The starting design is a nanobody (VHH) directed at ribosome-binding factor A from Ezakiella. No binding was measured: every structure and outcome here comes from computational prediction.

Target sequence: MDRRRQERINAEIKKVIAGALRDMKDPNVSSLTSVTEVSITNDLSFCDVKFSILGNNKEKNKIIETLKNAEGYFKTKIAKSISIRQVPELRIMLDDSIEYADHINSILKTLNIKHNDDNPLDEIEDYSNGEKYQNDDDFGRE

Starting nanobody: QVQLVESGGGLVQAEGSLRLSCLVSGDTDMDALMGWYRQAPGKQREFVARIITERYIKYADSVRGRFTISKDNSKKTLYLQMGSLQPEDTAVYYCRLQDYRDYWGQGTQVTVSS

The predicted pose of the binder on its target:
């Protein structure tokens, strides 16, 4: 399968999974979760699906397990929506790249709070130093 | 709550045919991923066939061409039509339904005599 067709299939699967999330009857799952990456193998045997989940580590763990247990539900949605040779097995995983972005946003928000609550003299901050994300937080769930 | 009840098993001569049924009761979407599995004495449960839609059916190599999986949504029933049965097909056959959770039936015995 060429790269252009593979990219189109990835986009179609991503769209289907996003819609399936919204149709789930647990609105906490659907409101806290976004599909961020879909990557199908060339032979259509496997499809990696990454989800970004808002919340603390306990909430993320609960939601990702719910999504993994719902693999059959997502495969059914793919089967009904996309004309492909076979429906792949789904490898469902957490995307922590948004956690990095949220970490940076949290640092920026802390700096705004320092400006509002304290003098701006405390503007020595990570975002002016750091393209580098500071360490894993409290937990290495991956 | 979802329940799956298999029926249609029994004793059949080699080269014979059987039709297994799996009645689905409870609140579930019949478009869910469903399948048949089997377990012979002393062996692990093995995949036989699965269906999502009529376009997406998969068979184990050992049964391809001899078995046909289908479902009738109006009767809430999954079927396995088994033809050209051999003694190696002797097993307990289980129905499976996968949606948000994984559901199994209690199984039905198929015995193929030589």
């Amino acid at each position: 399968m060429d790269r252009r067709r593979q990219e189109r299939i990835n986009a179609e699967i991503k769209k289907v999974i996003a819609g399936a999330l919204r149709d789930m009857k647990d609105p906490n799952v659907s409101s806290l979760t976004s599909v961020t990456e879909v990557s199908i193998t060339n032979d259509l045997s496997f499809c990696d699906v990454k989800f970004s989940i808002l919340g603390n580590n306990k909430e993320k763990n609960k939601i990702i397990e719910t999504l993994k247990n719902a693999e059959g539900y997502f495969k059914t949605k793919i089967a009904k929506s996309i004309s492909i040779r076979q429906v792949p097995e789904l490898r469902i995983m957490l995307d922590d790249s948004i956690e990095y972005a949220d970490h940076i946003n949290s640092i920026l928000k802390t700096l705004n709070i320092k400006h509002n609550d304290d003098n701006p003299l405390d503007e020595i901050e990570d975002y002016s130093n750091g393209e580098k994300y500071q360490n894993d937080d409290d937990f290495g769930r991956e | 709550q979802v329940q799956l009840v298999e029926s249609g098993g029994g004793l059949v001569q080699a080269e014979g045919s059987l039709r297994l049924s799996c009645l689905v009761s409870g609140d579930t979407d019949m478009d869910a991923l469903m399948g048949w599995y089997r377990q012979a004495p002393g062996k692990q449960r093995e995949f036989v066939a699965r269906i999502i839609t009529e376009r997406y059916i998969k068979y184990a190599d050992s049964v391809r061409g001899r078995f046909t999986i289908s479902k009738d949504n109006s009767k809430k029933t999954l079927y396995l039509q088994m033809g050209s049965l051999q003694p190696e097909d002797t097993a307990v056959y289980y129905c499976r339904l996968q949606d948000y959770r994984d559901y199994w039936g209690q199984g039905t015995q198929v015995t193929v005599s030589s």

Residues are numbered sequentially along each chain, not by an antibody scheme. The nanobody sits across a target helix and the loop that follows it. In CDR1, L33 rests on target G72, and D31 forms a salt bridge with target K80. In CDR2, I52 and Y56 pack against helix and loop, while R50 pairs with target E89 but lies near the like-charged target K75. In CDR3, Y100 leans on target M24 and Y73.

All swaps are in the nanobody. Each design is built on the parent sequence, the best so far, and replaces it only if predicted to bind better.

## Design 1: Y56S

Y56 packs against target A79, Q86 and V87 and hydrogen-bonds to the backbone of target I84. Against the parent sequence, Y56S likely loses on binding. Serine only grazes target V87, apparently too short to replace the ring or reach the backbone. A new salt bridge from binder K58 to target E89 does not compensate.

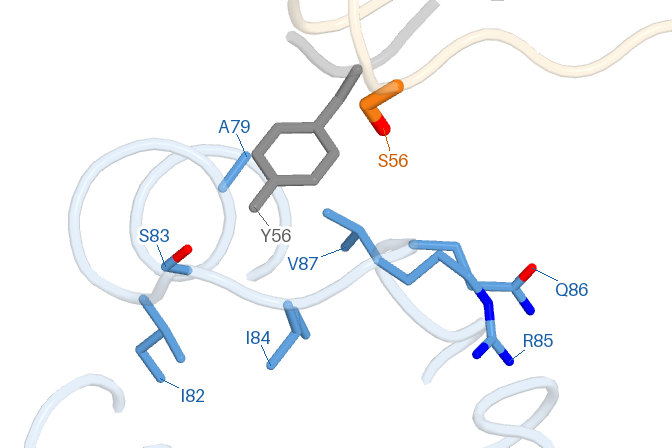
Y56S beside target A79, I84, Q86 and V87, with the old side chain gray, the new one orange and target residues blue. Each close-up shows one of several predicted models, with close polar atoms joined by dashes; a bond that most other predictions lack is treated as absent in the text.

## Design 2: I52D, R55L

I52 nestles among target K75, T76, A79 and V87, while R55 brushes target S83 and I84. Should the binder carry both swaps, its predicted affinity falls sharply. No reliable pose emerges. Burying a carboxylate in a largely nonpolar site is a plausible cost, though the swaps are not separated.

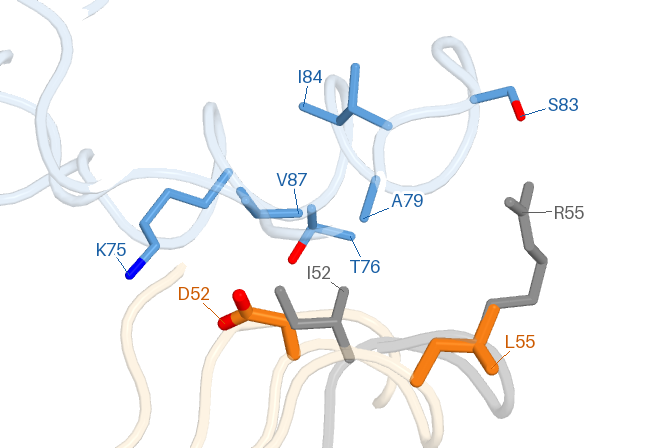
I52D and R55L with target K75, T76, A79, S83, I84 and V87.

## Design 3: I52D, R55S, Q98D

The same two CDR2 positions change, along with Q98, which lightly touches target G72. When these swaps are applied, contact with the target should weaken greatly. The placement is again uncertain, and the recurring aspartate at 52 is the natural suspect.

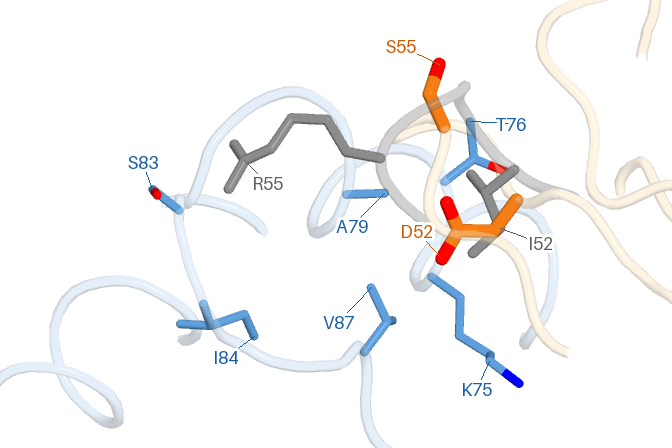
I52D and R55S, overlaid on the parent's pose, near target K75, T76, A79, S83, I84 and V87.

## Design 4: Y56D, D99P

Y56 holds the target loop, and D99 skims target N69, A70, G72 and Y73. This binder is likely far looser than the parent sequence. Its orientation is unresolved, but aspartate lacks the ring's packing surface, and proline may constrain CDR3.

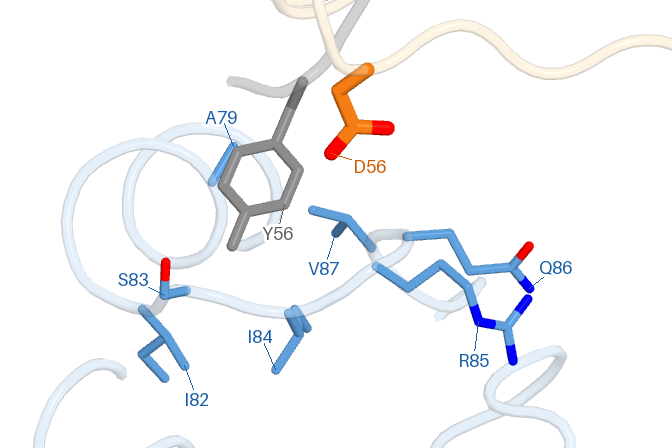
Y56D beside target A79 and the loop from I82 to V87.

## Design 5: R55H

R55 makes only glancing contact with target S83 and I84. Against the parent sequence, R55H is predicted to lose on binding. The model settles on no dependable pose, and such faint original contacts do not explain the loss.

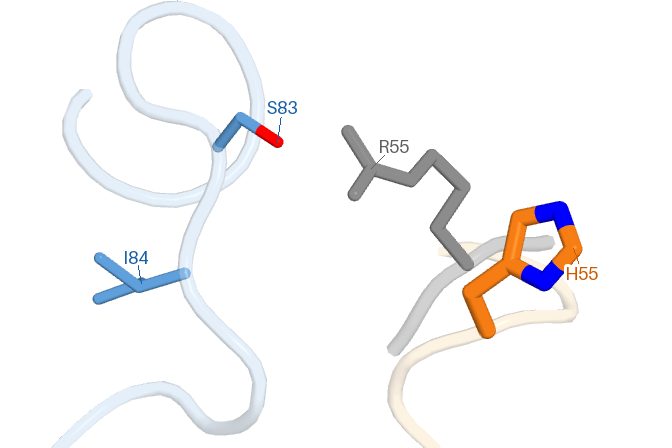
R55H near target S83 and I84.

## Design 6: R50A, Y56V

R50 pairs with target E89 close to target K75, and Y56 covers target A79, Q86 and V87. With both swaps, expected affinity drops steeply. No trustworthy complex results. Any relief of charge repulsion is probably outweighed by giving up a salt bridge and the aromatic ring.

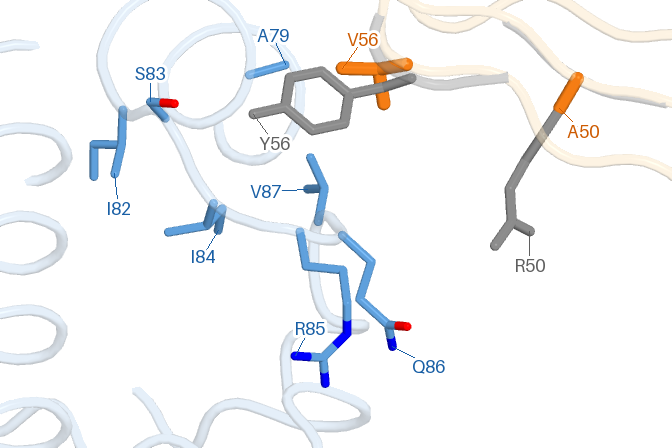
Y56V and R50A, overlaid on the parent's pose, near target A79, I84, Q86 and V87.

## Design 7: R55Y, Y56F, D99T

R55 and D99 touch the target lightly, whereas Y56 both packs and hydrogen-bonds. When all three change, binding should weaken. The pose is uncertain. Phenylalanine keeps the ring but lacks the hydroxyl, so the bond to target I84 may matter, although either accompanying swap could be responsible.

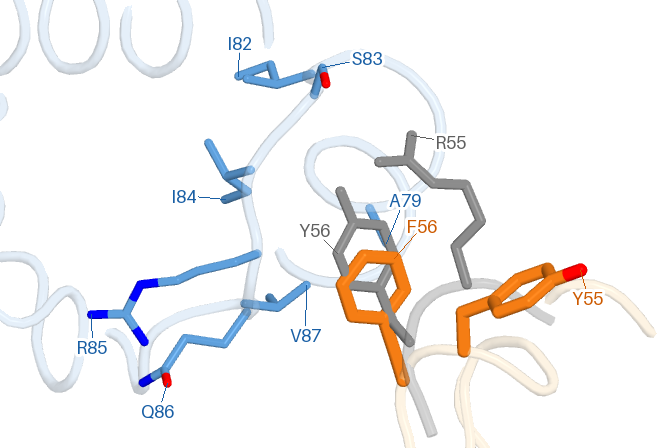
Y56F and R55Y beside target A79, S83, I84, Q86 and V87.

## Design 8: Y56S, D99L, Y100R

Y56 grips the target loop, D99 skirts the helix, and Y100 packs on target M24 and Y73. The resulting binder is likely looser than the parent sequence. S56 and L99 make only faint contacts, and R100 keeps target Y73 but loses M24. Y56S is unfavorable alone, so the CDR3 swaps need not be at fault.

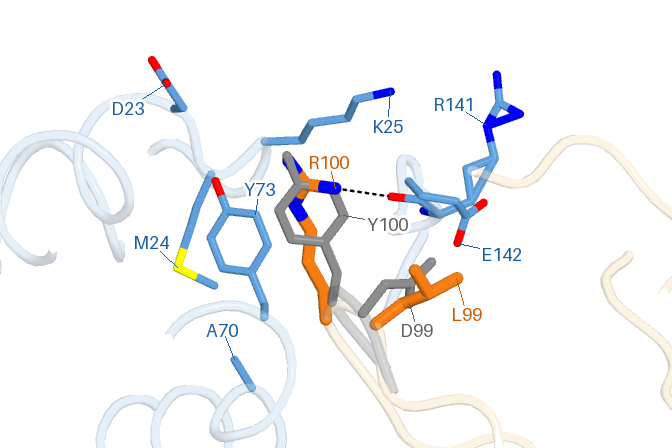
Y100R and D99L near target M24, A70 and Y73, with the old binder overlaid on the new pose.

## Design 9: I52Y, T53W, Y100V

I52 lies against the target helix, T53 has no consistent contact, and Y100 meets target M24 and Y73. Against the parent sequence, this combination likely loses heavily. No convincing pose remains. Two large rings side by side may crowd CDR2, and the effect of Y100V cannot be read separately.

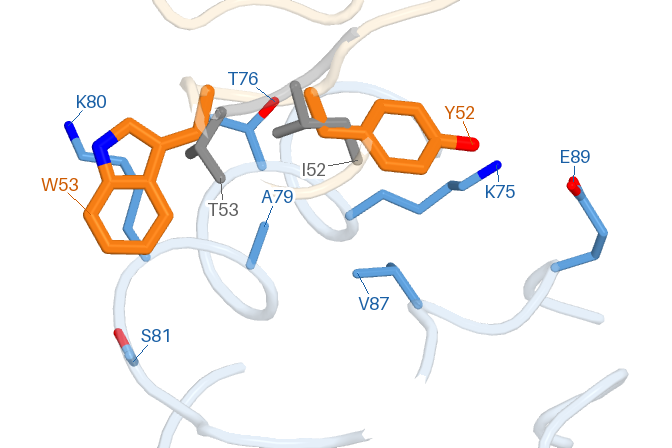
I52Y and T53W, overlaid on the parent's pose, near target K75, T76, A79, K80 and V87.

## Design 10: R50Y, I52V

R50 sits between attraction to target E89 and repulsion from target K75, while I52 packs nearby. Should the binder carry these swaps, its predicted affinity holds about steady. The pose shifts: Y50 hydrogen-bonds to both charged residues, and V52 packs only on target T76. Binder K58 pairs with target E89, and binder Q98 engages target G72 and the N69 backbone. These gains seem to offset the lost packing, and the parent stays.

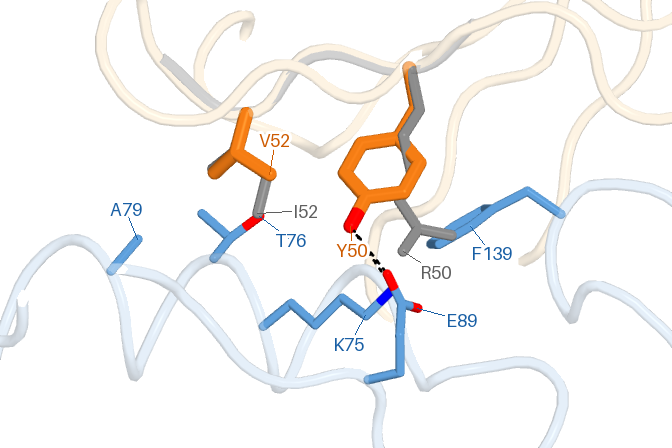
I52V and R50Y near target K75, T76, A79 and E89, with the old binder overlaid on the new pose.

## Design 11: D31F, I52W, R55S

D31 pairs with target K80, I52 packs against the helix, and R55 borders the loop. With these swaps, the interaction should weaken markedly. The model cannot place the binder reliably. Phenylalanine cannot form the salt bridge, and tryptophan may be too bulky for position 52.

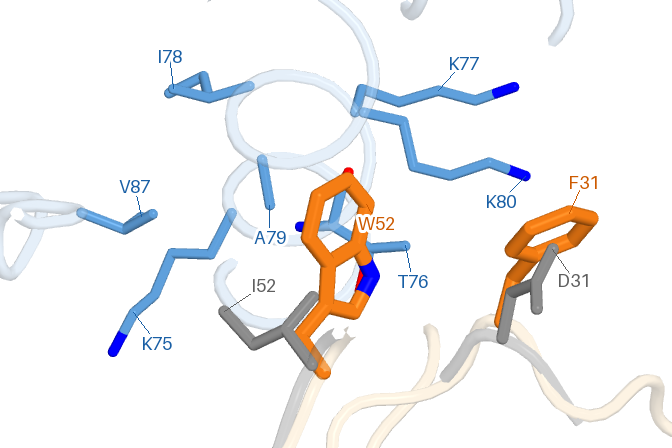
I52W and D31F, overlaid on the parent's pose, near target K75, T76, A79, K80 and V87.

## Design 12: D31A, L33Q

D31 complements the charge of target K80, and L33 covers target G72. This binder is likely looser than the parent sequence. In a shifted pose, Q33 keeps the G72 contact and hydrogen-bonds to target K75 and T76, while binder Q98 also packs on G72. A31 hardly reaches K80, suggesting that the lost salt bridge outweighs these additions.

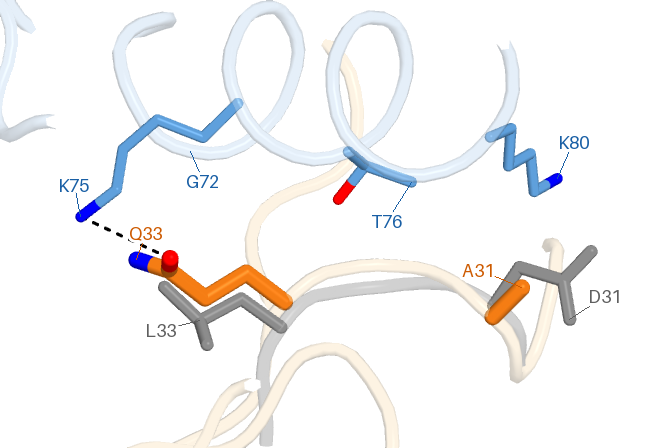
L33Q and D31A with target G72, K75, T76 and K80.

## Design 13: T53S

T53 has no persistent contact with the target. Against the parent sequence, T53S likely loses on binding. The pose becomes uncertain, and contacts offer no explanation. Threonine's branched side chain may help shape CDR2.

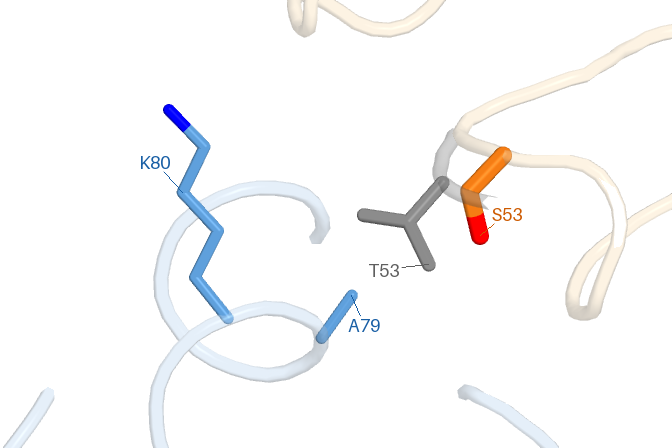
T53S near target A79 and K80.

## Design 14: I52L, R55D, Y56N

I52 and Y56 supply the packing of CDR2, with R55 at its margin. Should all three change in this way, modelled affinity falls sharply. No pose is well supported. Losing the ring probably contributes, and leucine's different branching may fit poorly.

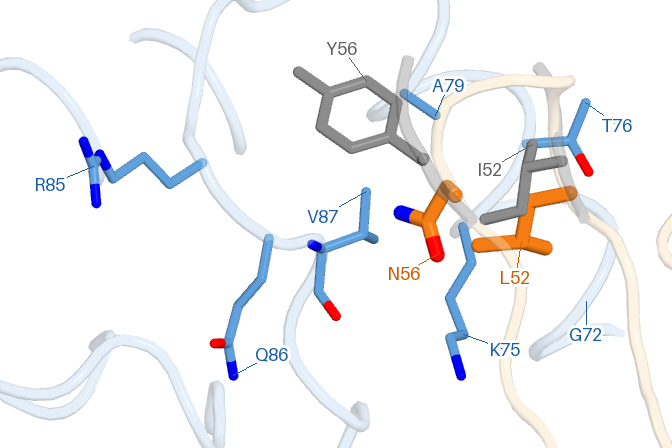
I52L and Y56N beside target K75, T76, A79, Q86 and V87.

## Design 15: A32V, L33D, D99N

A32 grazes target T76, L33 rests on target G72, and D99 skims the same helix. When these swaps are applied, binding should stay about the same. V32 still grazes T76. D33 forms a salt bridge with target K75 and a backbone hydrogen bond with T76, while N99 bonds backbone to backbone with target Y73. Polar gains apparently balance the lost leucine packing, and the parent stays.

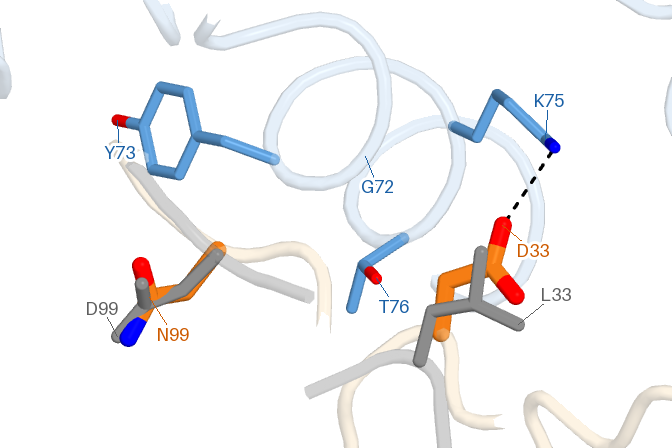
L33D and D99N with target G72, Y73, K75 and T76.

## Design 16: R101G

R101, in CDR3, makes no lasting contact with the target. With glycine there, the binder is likely tighter than the parent sequence. G101 just touches target N69, and binder D99 gains a backbone-to-backbone hydrogen bond with target Y73. Glycine's flexibility may let CDR3 settle against the helix, and shedding a positive charge may suit this lysine-rich surface. R101G is carried forward.

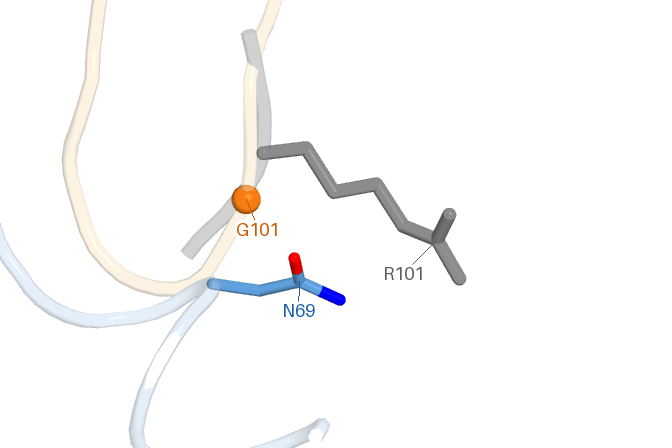
R101G near target N69.

## Design 17: M34L, Y100V

M34 has no regular target contact, while Y100 now packs on target M24, K25 and Y73. Against the new parent sequence, this pair likely wins on binding. V100 retains M24 and Y73, so a compact hydrophobic group seems sufficient, and L34 remains out of contact. Binder K58 gains a salt bridge with target E89, while D99 loses its backbone bond. Neither swap can be credited alone, and both are kept.

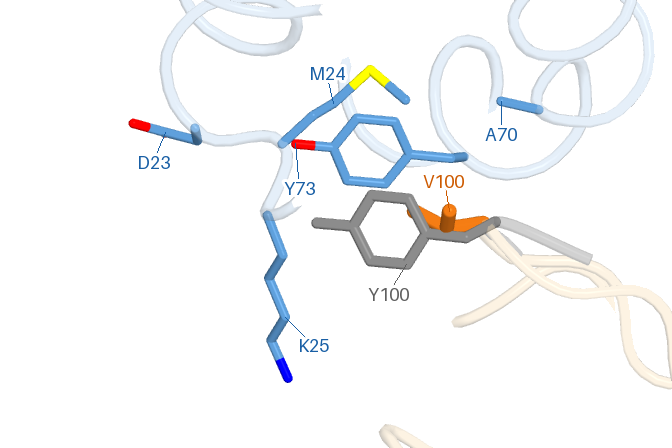
Y100V beside target M24, K25 and Y73.

## Design 18: R55D, Q98N, D99T

R55 brushes target S83 and I84, Q98 target G72 and Y73, and D99 target N69, A70 and Y73. Should the binder carry these swaps, its predicted affinity rises. N98 packs on G72 and hydrogen-bonds to the backbones of N69 and G72. T99 touches the helix lightly, D55 has no stable contact, and binder D29 loses a salt bridge with target K80. The shorter amide at 98 plausibly fits the exposed backbone, although its effect is not isolated. All three swaps are kept.

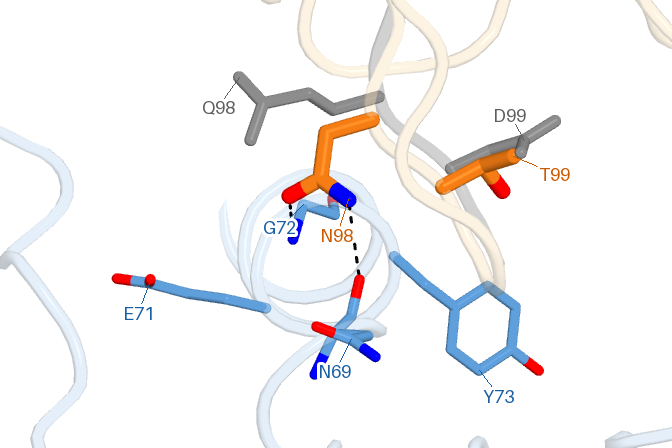
Q98N and D99T with target N69, E71, G72 and Y73.

## The final design

Design 18 is the best overall, carrying M34L, R55D, Q98N, D99T, Y100V and R101G. It is predicted to bind far better than the start, with a confidently modelled interface.

Final nanobody: QVQLVESGGGLVQAEGSLRLSCLVSGDTDMDALLGWYRQAPGKQREFVARIITEDYIKYADSVRGRFTISKDNSKKTLYLQMGSLQPEDTAVYYCRLNTVGDYWGQGTQVTVSS

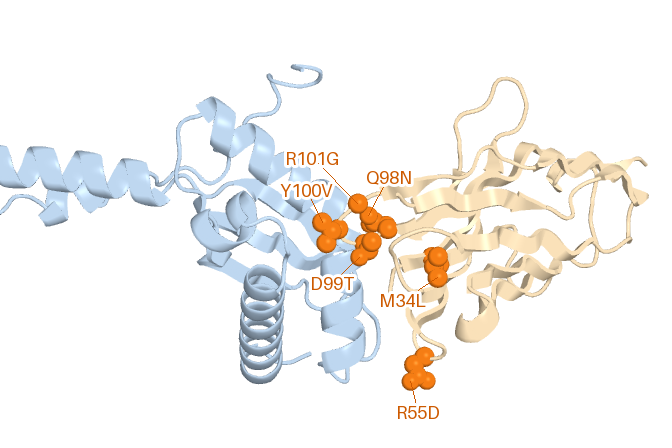
The final complex, with the target pale blue, the binder pale orange and the changed side chains as orange spheres.

## What the target wants

The predictions favor preserving the packing of CDR2: isoleucine at 52 against target K75, T76 and V87, and tyrosine at 56, covering target A79, Q86 and V87 while bonding to the I84 backbone. Around this core, they favor binder D31 opposite target K80 and binder K58 opposite target E89. Leucine at 33 covers target G72 and K75, though aspartate is tolerated in one combination.

CDR3 appears to suit compact residues: asparagine at 98 for the target helix backbone, valine at 100 for target M24 and Y73, and glycine at 101, the only gain traced to a single swap.

The predictions argue against acidic or bulky residues at 52, replacing Y56, or removing the charge at 31, although much of that evidence comes from combined swaps. Even positions with little contact call for care, since T53S and R55H each lower predicted binding on their own.